# Mutating a minibinder against a RelE/ParE family toxin

The target was a type II toxin-antitoxin system RelE/ParE family toxin from Sphingomonas.

Target sequence: MRLELTRAAERDLDDLLTFGTTHFGERAADQYYFSFDAAFRLIRDHPRIGEMIDAIEPGFRKLTHRSHRIFYEADDDCVRIVRILHHAMDVDRQL

Starting binder: QDISDDEFEKLAAELVQQLKSISSKAEKLDPDDLESIEDEYDQIYEKFLEAFAQVDDSDDESEAVVKYKKEFNKTYDDFEDTFDAKIIER

The two are predicted to dock like this:
């Protein structure tokens, strides 16, 4: 199983690192940023672990990781991380 | 190691009840006490992830698994909203 990040997801990670560095300091922001590696491995190893959110599109899923939600899709050979949004910005909650 | 749908359902129901109990307790706490409650929530969420991973390997996503994923995420979101509101009030 391959794992990929979209450009939007990469920007989301950069944004949360920048926000965290500004508001909580570099050490805390780095720890939070790198905590996503374990979450990504969990999704790669168990692609169906997240909640299915069919209202957005078939096969689209989200996984809670601390204060963020990881939005992803999976097919037979690839997991694609699409967005990483703060829980207050979670589009599934607004549907 | 895989668990059966029945084992998952029993575990998930217990964990959701624990989350609801913690959420009720958090409603009554001062902001200074909320950090320990957040740790309890994270521990329960980790147990949910372990259970979801074990059932996910069984090839089927049963109605119970779908239901509890949604219920857990909603309960967690409700807690996160309460926690954020109390921290802002500080």
């Amino acid at each position: 199983m391959r794992l990929e990040l979209t450009r939007a997801a990469e920007r989301d990670l950069d944004d949360l690192l920048t926000f965290g560095t500004t508001h909580f300091g570099e050490r805390a922001a780095d720890q939070y940023y790198f905590s996503f590696d374990a979450a990504f491995r969990l999704i790669r190893d168990h692609p169906r672990i997240g909640e299915m959110i069919d209202a957005i599109e078939p096969g689209f899923r989200k996984l809670t990781h601390r204060s963020h939600r990881i939005f992803y899709e999976a097919d037979d050979d690839c997991v694609r991380i699409v967005r990483i949004l703060h829980h207050a910005m979670d589009v599934d909650r607004q549907l | 190691q895989d668990i059966s749908d029945d084992e998952f359902e029993k575990l998930a129901a217990e964990l959701v009840q624990q989350l609801k109990s913690i959420s009720s307790k958090a409603e009554k706490l001062d902001p200074d006490d909320l950090e320990s409650i957040e740790d309890e929530y994270d521990q329960i969420y980790e147990k949910f992830l372990e259970a979801f991973a074990q059932v996910d390997d069984s090839d089927d996503e049963s109605e119970a698994v779908v239901k509890y994923k949604k219920e857990f995420n909603k309960t967690y979101d409700d807690f996160e909203d309460t926690f954020d509101a109390k921290i802002i009030e500080r």

All structures and binding changes were computed by a model assessing predicted interfaces, and none was measured.

## Trial 1: K70N

K70, on binder helix 3, lay against target E51 and formed a salt bridge with it. Placed in the starting design, K70N shifted predicted binding unfavorably. N70 only grazed E51, and binder K69 and N73 also lost their contacts with that residue. Removing the positive charge probably loosened this patch. The starting design remained the incumbent.

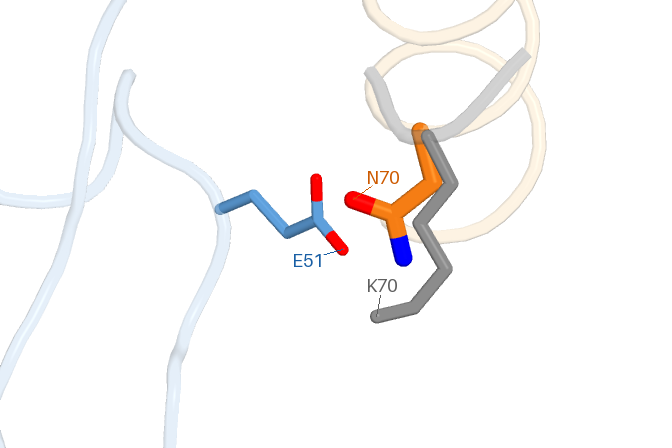
K70N beside target E51, with the old binder overlaid on the new pose, the old side chain gray, the new one orange and the target blue. Throughout, dashed lines are the polar contacts of just the one model drawn; the text follows the consensus of the predictions, so the two can differ.

## Trial 2: N73D

Binder N73, on helix 3, hydrogen-bonded to target E51 and T64. According to the structural model, N73D decreased binding. Aspartate kept neither bond and set a negative charge near E51, so a hydrogen-bond donor had likely given way to repulsion.

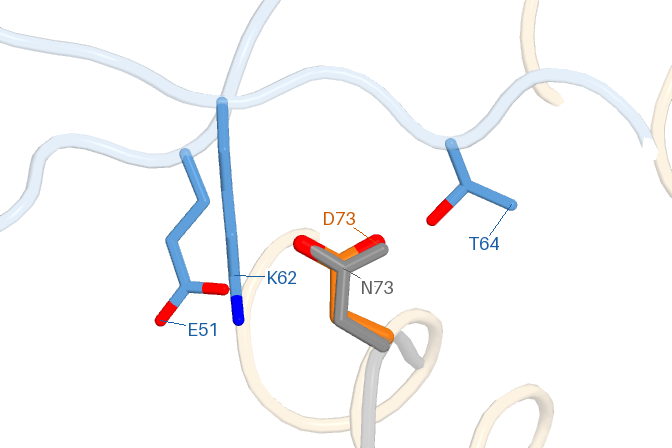
N73D with target E51, K62 and T64.

## Trial 3: N73R

The same asparagine, partner to target E51 and T64, became arginine. The predicted verdict on binding was that it greatly worsened. The complex could not be modelled confidently, leaving no contacts to interpret. Arginine may have been too long for a site suited to a compact, neutral amide.

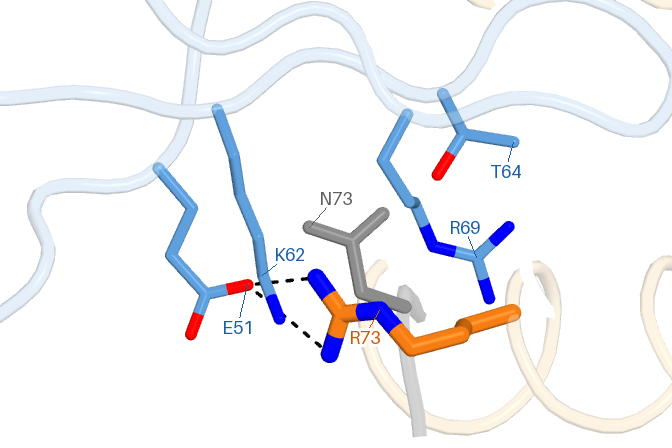
N73R with target E51, K62, T64 and R69.

## Trial 4: Y45T

Y45, on binder helix 2, rested on target T64 and hydrogen-bonded to its backbone. Carrying Y45T, the binder was about unchanged in predicted binding, and the incumbent stayed. T45 made no lasting target contact, but binder Y76 gained contacts with target R69 and the R66 backbone, perhaps compensating.

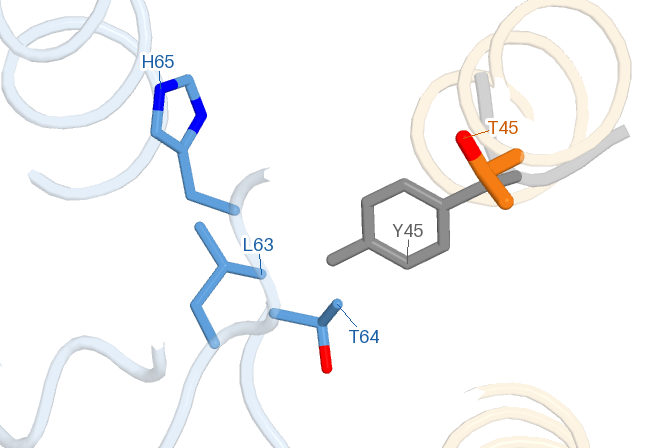
Y45T with target L63, T64 and H65.

## Trial 5: E61Y

E61, in a binder loop, formed a salt bridge with target R61. Applied to the incumbent, E61Y yielded a binder predicted to be looser. Tyrosine lay against target R48 instead, while binder K69 lost contacts along the target's R48 to G50 loop. That disturbance may have mattered more than the missing salt bridge.

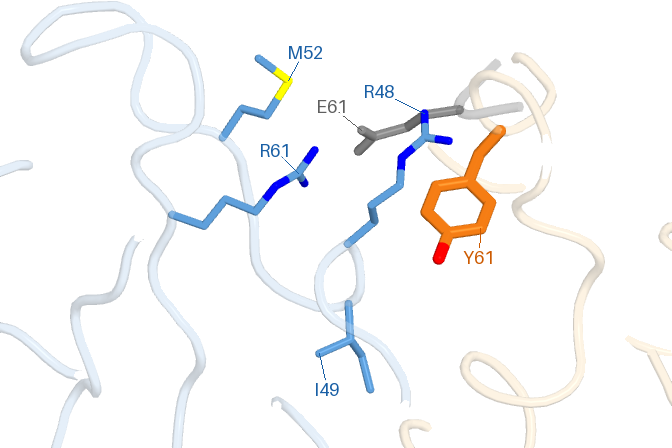
E61Y with target R48, I49, M52 and R61.

## Trial 6: L49V

L49, on binder helix 2, made hydrophobic contact with target L42 and I49. In the incumbent, L49V left predicted binding about where it was and was not kept. The shorter valine reached only L42, suggesting that the contact with I49 was dispensable.

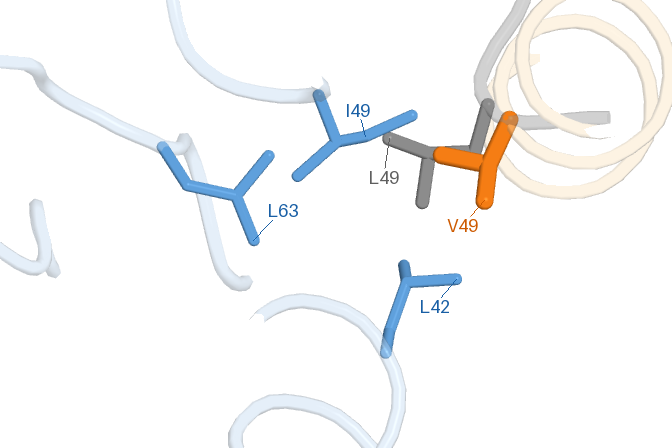
L49V with target L42, I49 and L63.

## Trial 7: Y45W

Binder Y45, which touched target T64 and bonded to its backbone, became tryptophan. The model found binding essentially unaffected, and tyrosine stayed. W45 preserved both interactions. Since threonine had fared similarly without them, this position appeared tolerant.

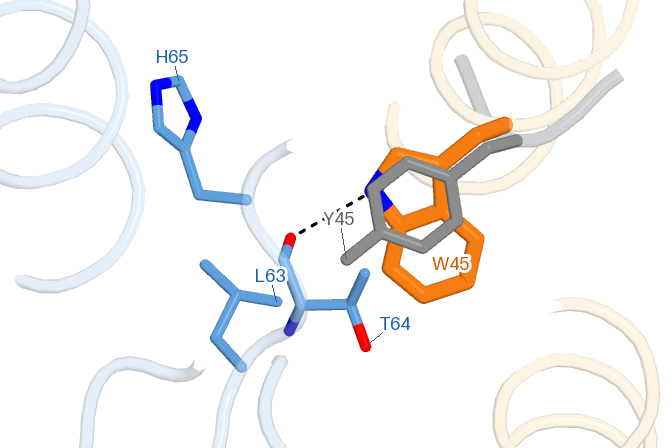
Y45W with target L63, T64 and H65.

## Trial 8: I22M

I22, on binder helix 1, had no persistent contact with the target. The computed verdict for I22M was steady binding, and the mutation was dropped. Methionine also stayed clear of the target, which probably explained the result.

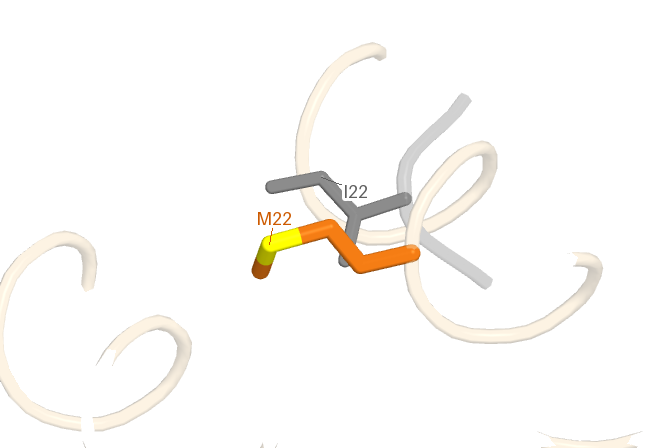
I22M, with no target residue near enough to draw.

## Trial 9: F52M+E61I

Binder F52, on helix 2, leaned on target I49, while loop residue E61 paired with target R61. With F52M+E61I, predicted binding roughly matched the incumbent's, and neither mutation was retained. M52 still met I49, whereas I61 had no stable partner. The salt bridge thus seemed nonessential, although one mutation could have masked the other.

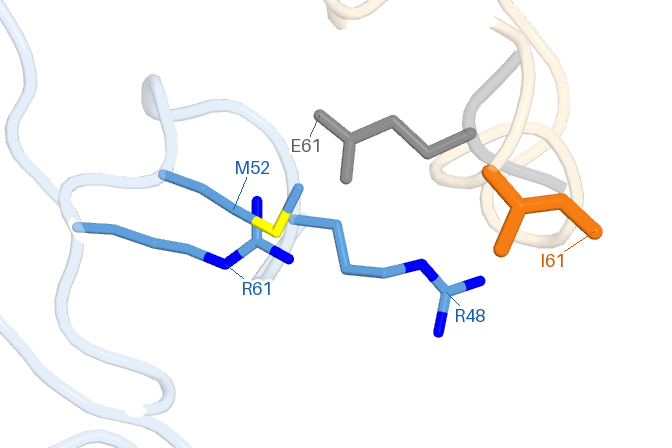
E61I with target R48, M52 and R61.

## Trial 10: D59V

Binder loop residue D59 hydrogen-bonded through its backbone to target R48. D59V yielded a binder modelled as about equivalent to the incumbent, which stayed. Valine made the same bond, presumably because a backbone interaction depends little on the side chain.

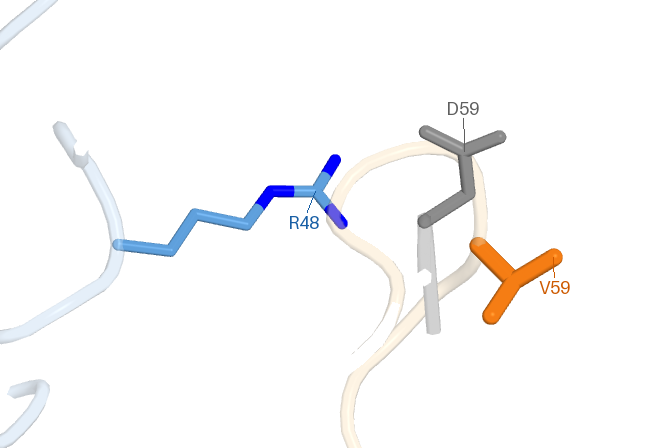
D59V with target R48.

## Trial 11: K69Q

K69, on binder helix 3, hydrogen-bonded to the backbone of target R48, I49 and G50. It also pressed against target I49, G50 and E51, with its charge near target R61. Placed in the incumbent, K69Q shifted predicted binding favorably and was carried forward.

Glutamine kept the backbone bonds and the E51 contact, likely serving the loop without repelling R61. Elsewhere, binder F52 and E61 settled against target R48, and binder D56 gained a hydrogen bond to target H46.

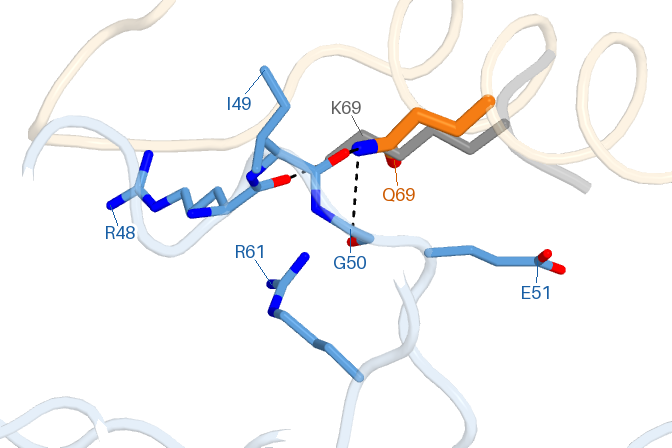
K69Q with target R48, I49, G50, E51 and R61.

## Trial 12: Y45V+E80I

In the new incumbent, binder Y45 touched target T64, while E80 on helix 3 formed a salt bridge with target R69 and lay against target H87. According to the model, Y45V+E80I sharply decreased binding. No reliable pose emerged. Earlier tolerance at position 45 made E80I the likelier cause, but this trial did not separate the mutations.

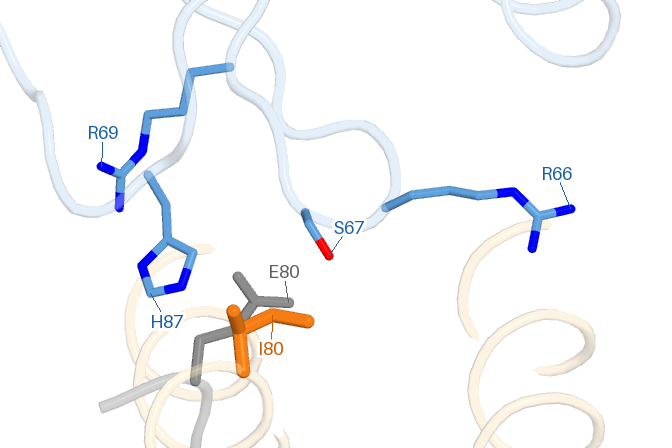
E80I with target R66, S67, R69 and H87.

## Trial 13: D77E

D77, on binder helix 3, formed salt bridges with target R69 and R93 but sat near the target's acidic D90. The predicted verdict for D77E was improved binding, and it joined K69Q in the incumbent.

The longer glutamate paired with target K62 and R69 and lay along R69, leaving R93 and D90 behind. Its reach probably placed the charge better, despite a new like-charged neighbor in target E51.

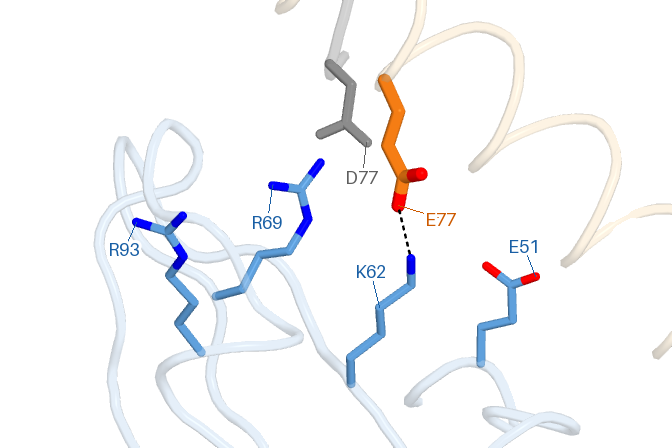
D77E with target E51, K62, R69 and R93.

## Trial 14: D84E

D84, farther along binder helix 3, hydrogen-bonded to target H87. Carrying D84E, the binder was impaired in predicted binding relative to the incumbent. E84 kept the bond and added packing against H87, but binder Y45, S58 and E77 lost contacts. The extra length may have nudged the binder out of position.

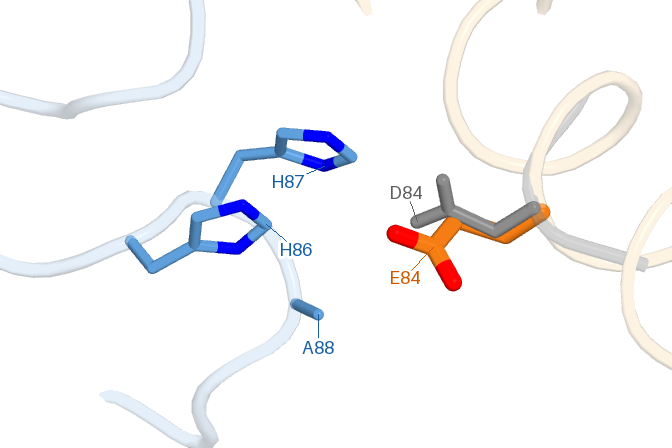
D84E with target H86, H87 and A88.

## Trial 15: E80Y

Binder E80, which paired with target R69 and touched target H87, became tyrosine. E80Y yielded a binder predicted to be far looser than the incumbent. The ring lay against target R66 and H87, but the R69 salt bridge was gone. Together with trial 12, this suggested that packing could not replace the negative charge here.

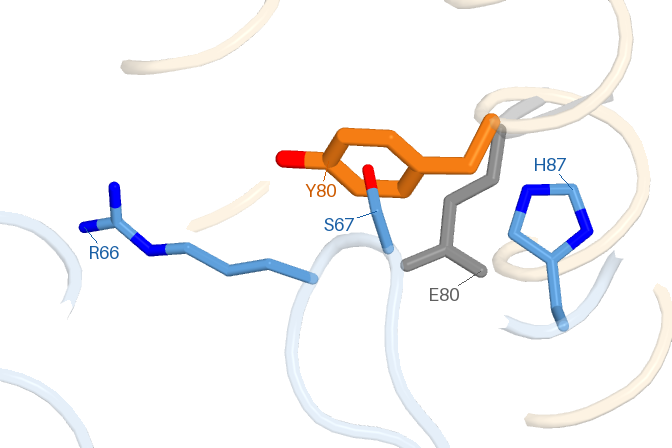
E80Y with target R66, S67 and H87, the old binder overlaid on the new pose.

## Trial 16: A53V+D81A

A53, on binder helix 2, touched target H46. Binder D81, on helix 3, had initially paired with target R93 but by now had no regular partner. Added to the incumbent, A53V+D81A shifted predicted binding favorably, and both were kept.

V53 still met H46, and A81 made no lasting target contact, so the contacts did not explain the gain. Fuller packing by valine or removal of an unpaired charge could have helped, but neither mutation was tested alone.

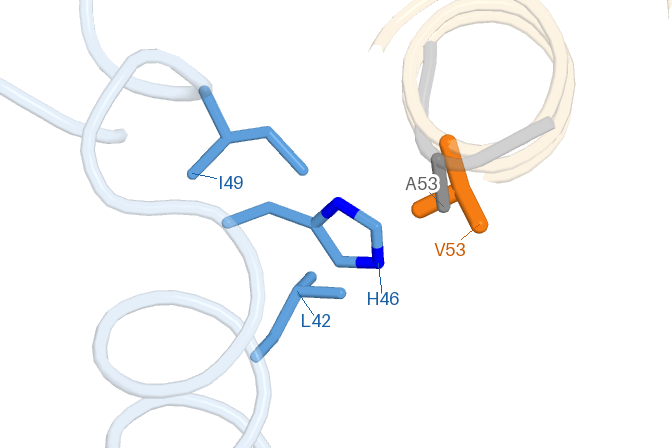
A53V with target L42, H46 and I49.

## The final design: A53V+K69Q+D77E+D81A

The best design overall came from trial 16. Its predicted binding was far better than that of the starting design, and its interface was modelled with confidence.

Final binder: QDISDDEFEKLAAELVQQLKSISSKAEKLDPDDLESIEDEYDQIYEKFLEAFVQVDDSDDESEAVVKYQKEFNKTYEDFEATFDAKIIER

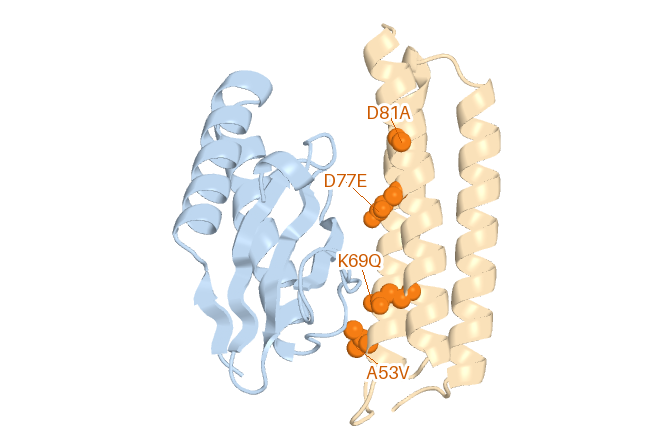
The final complex, with the target pale blue, the binder pale orange and side chains that differ from the start as orange spheres.

The predictions favored an interface carried mainly by binder helices 2 and 3. On helix 2, hydrophobic side chains at 49, 52 and 53 covered target L42, H46, R48 and I49. On helix 3, they favored neutral amides at 69, for the backbone of the target's R48 loop, and at 73, for target E51. Lysine was preferred at 70, where it ended up touching target E51 and pairing with target D54. Farther along, they favored acids of suitable length: glutamate at 77 for target K62 and R69, glutamate at 80 for target R69, and the shorter aspartate at 84 for target H87.

Binder positions 22, 45, 49 and 59 tolerated the single mutations tried. The predictions argued against a positive charge at 69, aspartate or arginine at 73, tyrosine at 61, a longer acid at 84, and giving up the charge at 70 or, especially, at 80.